Target, a plasmid stabilization protein from Opitutae (possibly one domain of it): MPVELRLSKRFLKSLQKLSDEEHARVEDALIRLQKIWGAPHQHTGLSIRRLHSGYFECRAGLDLRIVYRISLDGLEIVLAGNHDDVRRLLRNE

Starting nanobody: QVQLQESGGGLVQPGGSLRLSCAASGSISDIYLIGWYRQPPGKQREWVATIFKRGMKNYADSVKGRFAISRDNAKNTVYLQMNDLKPEDTAVYYCNAQSPEGASWGQGTQVTVSS

Predicted starting complex, target first:
Amino acid sequence: MPVELRLSKRFLKSLQKLSDEEHARVEDALIRLQKIWGAPHQHTGLSIRRLHSGYFECRAGLDLRIVYRISLDGLEIVLAGNHDDVRRLLRNE
Amino acid sequence: QVQLQESGGGLVQPGGSLRLSCAASGSISDIYLIGWYRQPPGKQREWVATIFKRGMKNYADSVKGRFAISRDNAKNTVYLQMNDLKPEDTAVYYCNAQSPEGASWGQGTQVTVSS
Repeated sequence: MPVELRLSKRFLKSLQKLSDEEHARVEDALIRLQKIWGAPHQHTGLSIRRLHSGYFECRAGLDLRIVYRISLDGLEIVLAGNHDDVRRLLRNE
Repeated sequence: QVQLQESGGGLVQPGGSLRLSCAASGSISDIYLIGWYRQPPGKQREWVATIFKRGMKNYADSVKGRFAISRDNAKNTVYLQMNDLKPEDTAVYYCNAQSPEGASWGQGTQVTVSS
């Protein structure tokens, strides 16, 4: 079905503090996430986990995570960050 | 918010090629993600290809190996080179840009692949 990636303002702001390597890992993870959604029978090692408040998380690296929501039309990408960044997001909702 | 205009669509025979252009009203060099989508007759819009700011590219399985996305930051234009076209590629093609101001969509360009 639809696999549109929609990037929130929060996500785009969170990229500002990442290194060039972390940017590359985020892009790779988004590519893989988009593939799973467009091909529901494929399996990957994204380590997807459901969070509170309807968020999901996948891993882009050892200390790098992507938080997103699922909608009828695609994926809303909310944040790229470490464990503490994700905890801060969930605390402020 | 950047405005987008697609062009390059048309009628082509199976096996043919077309190059779509997505011209932006402003700089695309800082736009994180630009993509191509298509809406076949009577179906929902579907993803075709993505190009990231840093140049990474991704394709739907149905077009991989036949389509190529590229960007020319100096001309503020994104391209979709479509080769070995098939009847199932018939659709209105849209480009999309993701920026902090939100998503921008073009008006679309019709591609028809028919004998």

The site spans a target strand, L5 to L7, the loop before it, and helical surfaces where hydrophobic L12, L15, L30 and I31 lie among polar D20, H23, E27 and D28. The nanobody, numbered sequentially along its chain, brings Y32 and L33 of CDR1 against the strand, while Q98 of CDR3 hydrogen-bonds to the strand's backbone. Its CDR2 covers the target from D20 to K35, and its framework meets the target's E4, Q34 and K35.

All structures and outcomes here are computed, and no binding has been measured. Every swap is in the nanobody, and each variant is compared with the parent, the best design up to that point.

## Variant 1: F52A and R54N

This pair of CDR2 swaps is predicted to be severely damaging. The F52 ring lies across the target's E27, L30 and I31, whereas alanine reaches only I31. Asparagine at 54 forms a backbone hydrogen bond to target E27 but gives up arginine's salt bridge to D20 and its contact with H23. Both swaps probably leave less of the helix buried, and the starting design remains the parent.

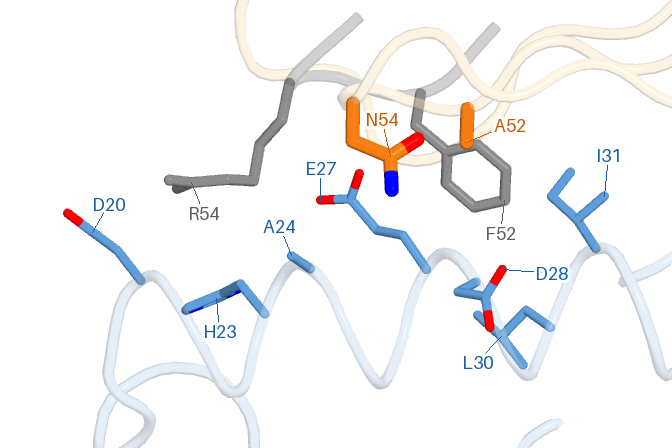
F52A and R54N near target D20, H23, E27, L30 and I31, with old side chains gray, new ones orange and target residues blue. In every panel, a dashed line is a polar contact in that particular model; only those that persist from model to model count as bonds in the text.

## Variant 2: Y59F and P100Y

Predicted binding is essentially unchanged by Y59F in CDR2 with P100Y in CDR3. Tyrosine at 100 extends proline's contact with target L12 to K13 and Q16. Meanwhile, target K35 loses its backbone hydrogen bond with position 59 and its salt bridge with the nanobody's D61. Gains and losses may cancel, or both may be minor. Neither swap is kept.

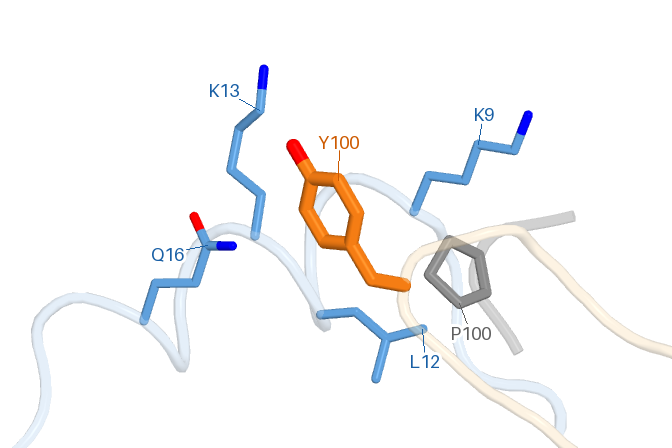
P100Y beside target K9, L12, K13 and Q16.

## Variant 3: R54Y and P100L

Together, R54Y and P100L are predicted to be advantageous. Tyrosine gives up the salt bridge to target D20 but rests against H23 and E27, hydrogen-bonding to H23 and, through the backbone, to E27. Leucine at 100 touches target K13 as well as L12, and the nanobody's F52 now reaches target L5. Closer packing plausibly outweighs an exposed charge pair, though the credit cannot be divided. This variant becomes the parent.

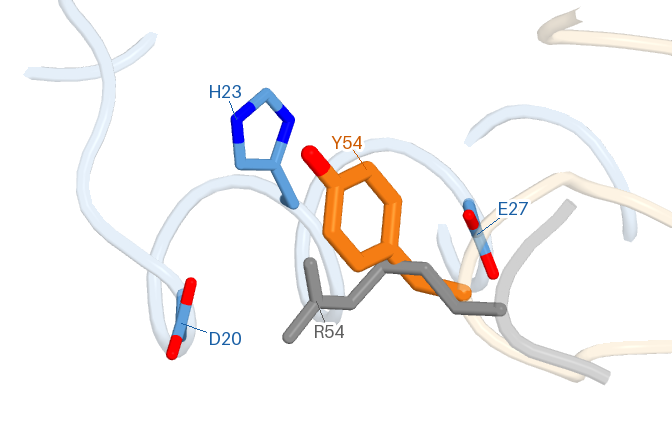
R54Y with target D20, H23 and E27.

## Variant 4: L33W and G55L

With L33W in CDR1 and G55L in CDR2, predicted binding is reduced. L33 fits against both L5 and L7 of the target strand. Tryptophan keeps only L7, and the nanobody's F52 and Q98 also lose packing there, suggesting that the indole is too bulky. Leucine at 55, like glycine, merely grazes target E27. The parent stands.

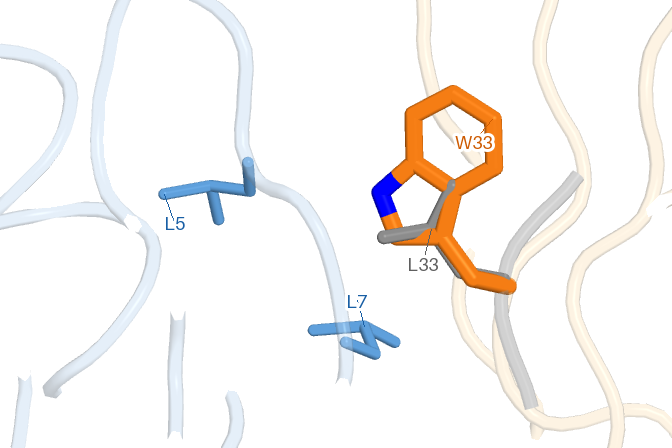
L33W next to target L5 and L7.

## Variant 5: M56R and N58L

These two CDR2 swaps are predicted to be damaging. Arginine at 56 gains a salt bridge to target D28 but loses methionine's contact with I31 and the backbone hydrogen bond to E27. Leucine at 58 still touches target I31 but cannot make asparagine's hydrogen bond to Q34. The new charge pair apparently fails to cover these losses, and both swaps are dropped.

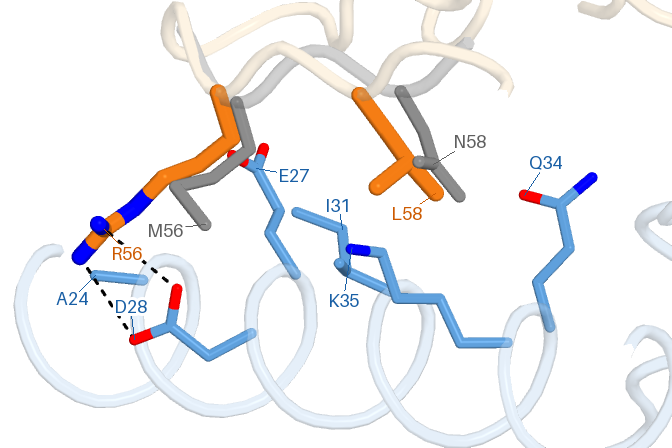
M56R and N58L among target E27, D28, I31, Q34 and K35.

## Variant 6: Y54L and M56I

Predicted binding is reduced when Y54L accompanies M56I. Leucine lies against target H23, A24 and E27 but has no polar group to bond with H23. Isoleucine, shorter and more rigid than methionine, keeps target I31 while losing E27 and D28. Aliphatic groups may be a poor match for this polar stretch of helix. The parent is retained.

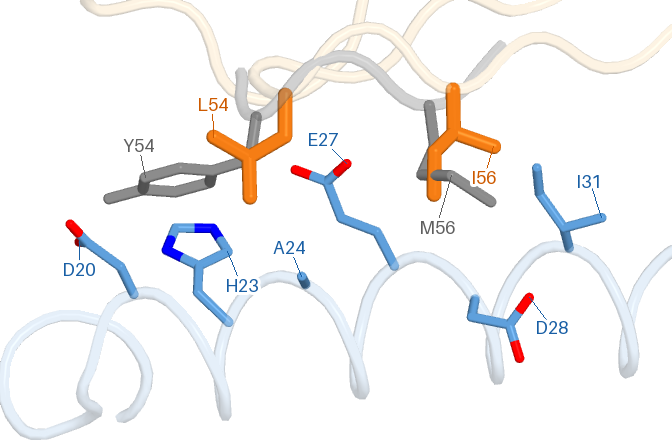
Y54L and M56I facing target H23, A24, E27, D28 and I31.

## Variant 7: Y54F and G55V

The combination of Y54F and G55V is predicted to be damaging. Phenylalanine covers target D20, H23 and E27, yet without a hydroxyl it loses the hydrogen bond to H23. Valine at 55 adds no real contact and may strain a turn that suits glycine. Either could account for the decline, and neither is carried forward.

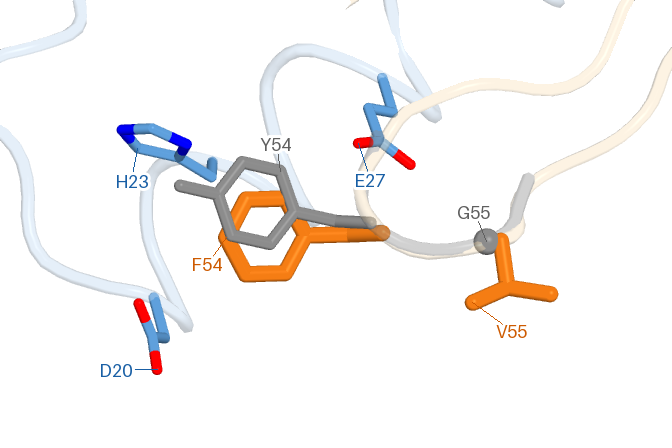
Y54F and G55V near target D20, H23 and E27.

## Variant 8: Y32R and L33Y

Predicted binding is sharply reduced by these neighboring CDR1 swaps. In the parent, Y32 and L33 together cover the target's L5, L7, F11, L12 and L15. The variant cannot be placed reliably on the target, so its contacts are unknown. A charge and a larger ring may both be hard to fit into so hydrophobic a patch. The parent stays.

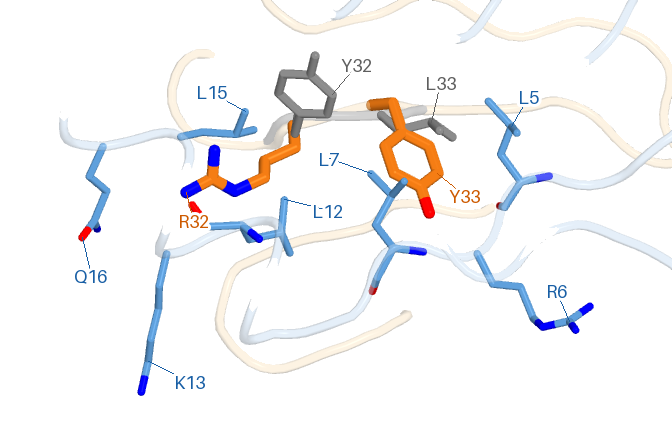
Y32R and L33Y, overlaid on the parent's pose, near target L5, L7, L12 and L15.

## Variant 9: Y54T and M56R

Y54T with M56R is predicted to be tolerated. Threonine leaves target H23 but hydrogen-bonds to E27, while arginine pairs with D28 and this time keeps contact with I31. These polar bonds may compensate for the lost ring. The result hints that N58L contributed to the decline in variant 5, although arginine sits differently there. With no gain, the parent is kept.

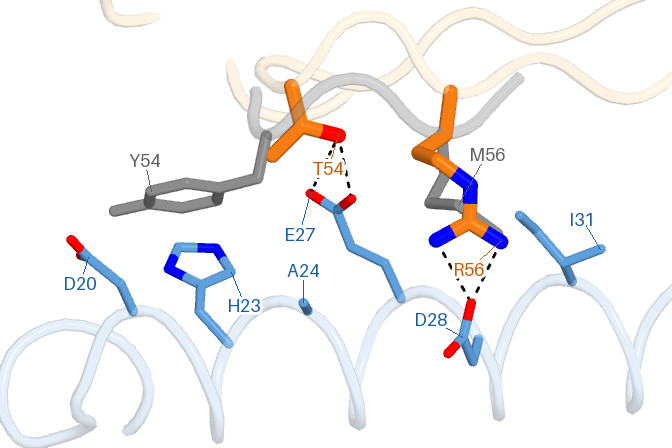
Y54T and M56R opposite target H23, E27, D28 and I31.

## Variant 10: Y32F and K57I

Predicted binding is improved by Y32F in CDR1 with K57I in CDR2. Phenylalanine keeps target L12 and L15 but lets go of L7 and F11, and position 57 only brushes I31 before and after. The framework's R45 regains a salt bridge to target E4. The contacts explain little, though removing a hydroxyl beside leucines may ease burial. Both swaps enter the new parent.

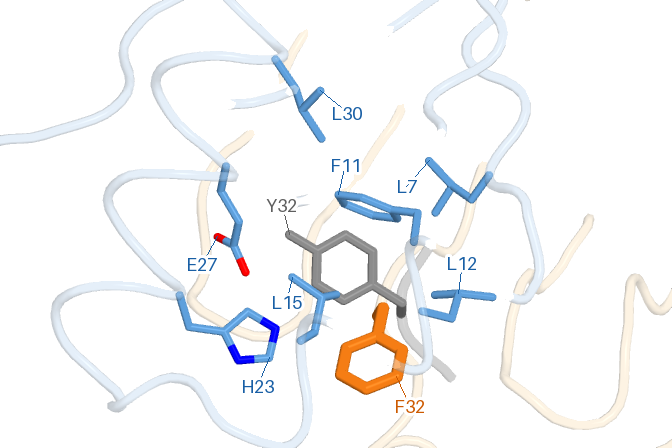
Y32F among target L7, F11, L12 and L15.

## Variant 11: F52T and L100W

This pairing is predicted to be highly damaging. Threonine at 52 hydrogen-bonds to target E27 and still touches I31, but abandons L5 and L30. Tryptophan at 100 adds target Q16, while the nanobody's F32 loses L12. Since a large ring at 100 is tolerated in variant 2, the missing F52 ring is the likelier cause. The parent is unaltered.

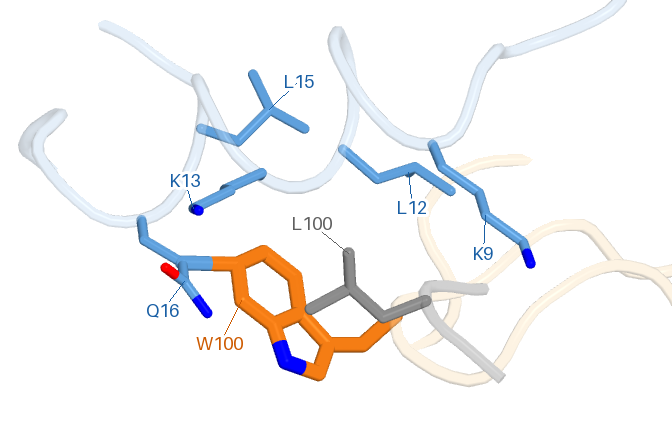
L100W beside target L12, K13 and Q16.

## Variant 12: Y54H and I57K

Y54H, combined with the reversal I57K, leaves predicted binding about the same. In this parent, Y54 hydrogen-bonds to target D20. Histidine loses that bond but forms one to E27 and still rests against H23, so another polar ring seems able to serve. Lysine at 57 stays on the fringe of target I31, suggesting that this position matters little. The parent keeps Y54 and I57.

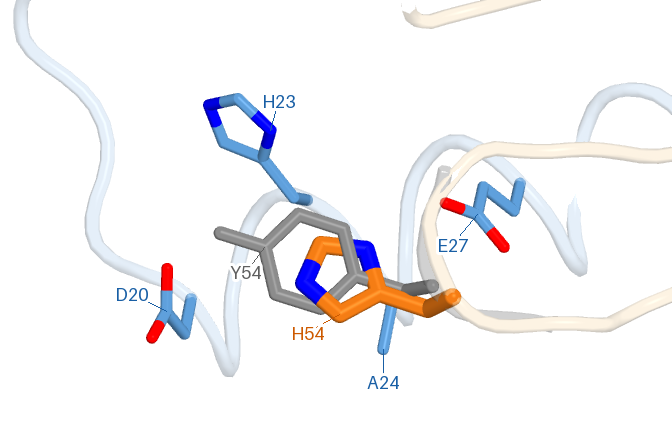
Y54H with target D20, H23, A24 and E27.

## Variant 13: M56K and Q98T

Predicted binding is reduced with M56K in CDR2 and Q98T in CDR3. Lysine trades contact with target I31 for a salt bridge to D28. Threonine touches target L7 and L12 but loses glutamine's hydrogen bonds to the backbone of L5 and L7. Such bonds demand the right reach and geometry, and their loss is a plausible cause. Both swaps are discarded.

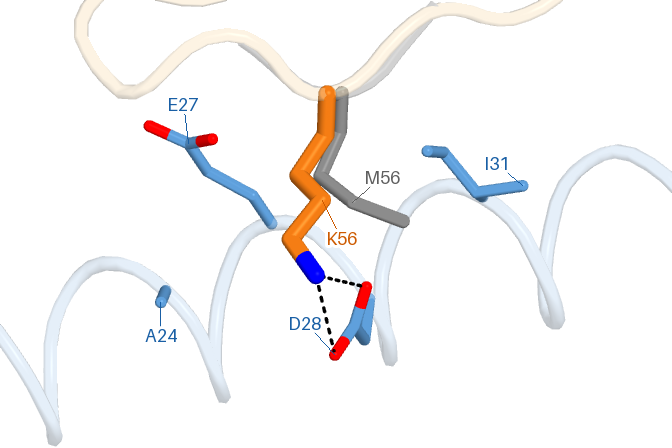
M56K near target E27, D28 and I31.

## Variant 14: F52Y and Y54N

A large loss of binding is predicted for F52Y with Y54N. Tyrosine at 52 retains target E27, L30 and I31, but both it and the nanobody's L33 lose L5, perhaps because the hydroxyl fits badly among leucines. Asparagine at 54 bonds to target E27 and leaves D20 and H23. Threonine is tolerated with similar contacts in variant 9, which casts suspicion on F52Y without isolating it. The parent holds.

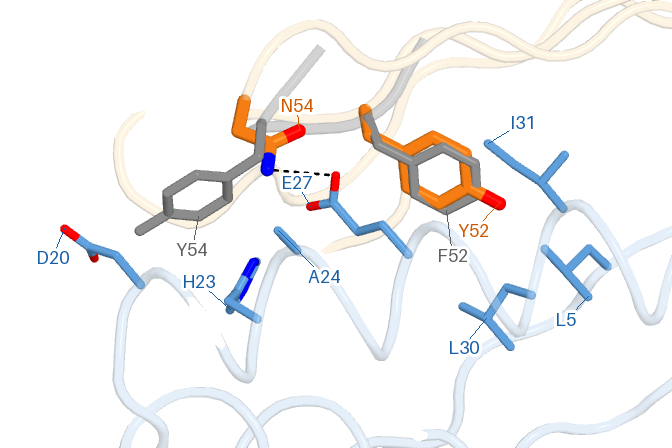
F52Y and Y54N with target L5, D20, H23, E27, L30 and I31.

## Variant 15: F32R and M56I

These swaps in CDR1 and CDR2 are predicted to be severely damaging. The parent's F32 contacts target L12 and L15, and its M56 spans E27, D28 and I31, but the variant yields no trustworthy binding arrangement. Arginine at 32 is common to both such cases, suggesting that the leucine patch rejects a charge. Neither swap is adopted.

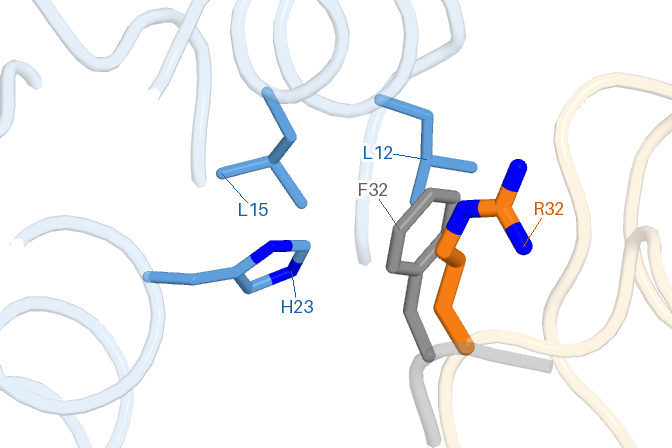
F32R, superimposed on the parent's pose, near target L12, L15 and H23.

## Variant 16: F52M and S99F

F52M with S99F in CDR3 reduces predicted binding. Methionine preserves contact with target E27, L30 and I31 but misses L5, so a flexible hydrophobic chain seems only a partial substitute for the ring. Phenylalanine at 99, like serine, hardly meets target L12, and the nanobody's F32 loses that leucine. The parent remains.

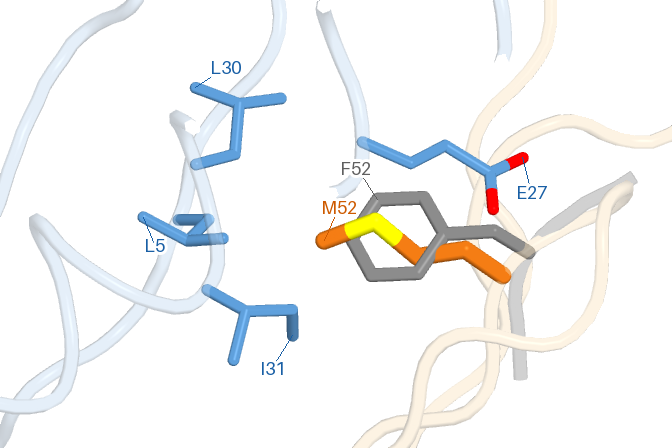
F52M among target L5, E27, L30 and I31.

## Variant 17: F32A and M56G

Predicted binding is improved by F32A together with M56G. Alanine only skims the target's L12, L15 and nearby residues, and glycine makes little contact with E27 or I31. These lost contacts do not explain the gain. Smaller residues may let the loops settle closer, since the nanobody's Y54 now reaches target A24, and its L100 adds Q16 and a backbone hydrogen bond to K9. Both swaps are kept.

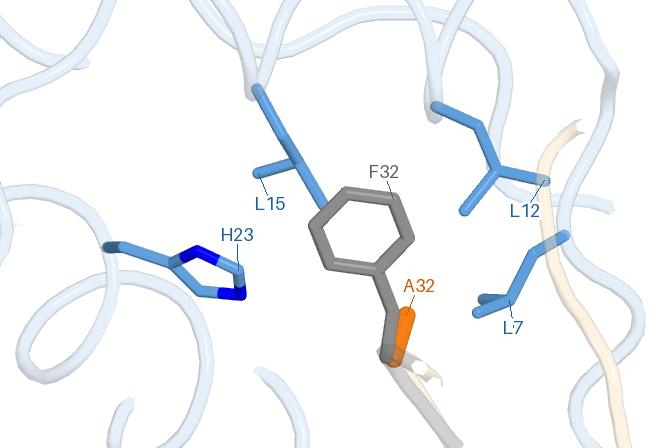
F32A near target L7, L12, L15 and H23.

## What the target asks of a binder

Variant 17 is the best design overall, with a confidently modelled interface and predicted binding far better than at the start. It carries Y32A, R54Y, M56G, K57I and P100L.

Final sequence: QVQLQESGGGLVQPGGSLRLSCAASGSISDIALIGWYRQPPGKQREWVATIFKYGGINYADSVKGRFAISRDNAKNTVYLQMNDLKPEDTAVYYCNAQSLEGASWGQGTQVTVSS

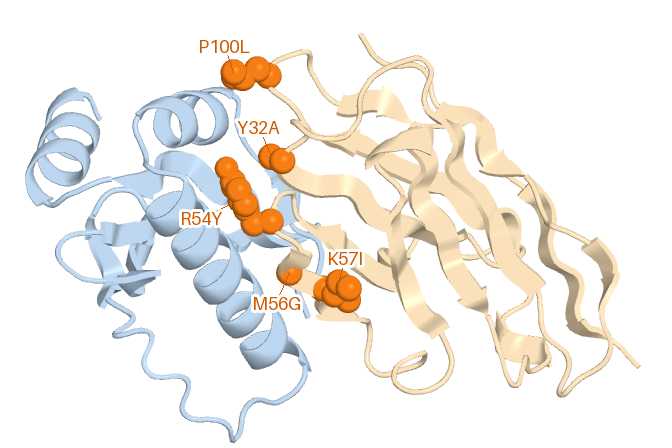
The whole final complex, with the target pale blue, the nanobody pale orange and side chains that differ from the start as orange spheres.

Because all swaps come in pairs, preferences at single positions are inferences. The predictions favor a hydrophobic center, with the nanobody's F52 bridging target L5, L30 and I31, and its L33 against L5 and L7. Around this center they favor well-placed polar groups: Q98 for the target strand's backbone, N58 for target Q34, and a hydrogen-bonding side chain at 54, preferably tyrosine, for the D20, H23 and E27 surface. Leucine at 100 suits target L12 and the hydrocarbon stem of K13. Positions 32 and 56 can be small, and do best as alanine and glycine together.

The predictions argue against replacing F52, putting arginine at 32, enlarging L33 or G55, and placing asparagine or a purely hydrophobic side chain at 54. A salt bridge from position 56 to target D28 brings no predicted gain in any variant that forms it.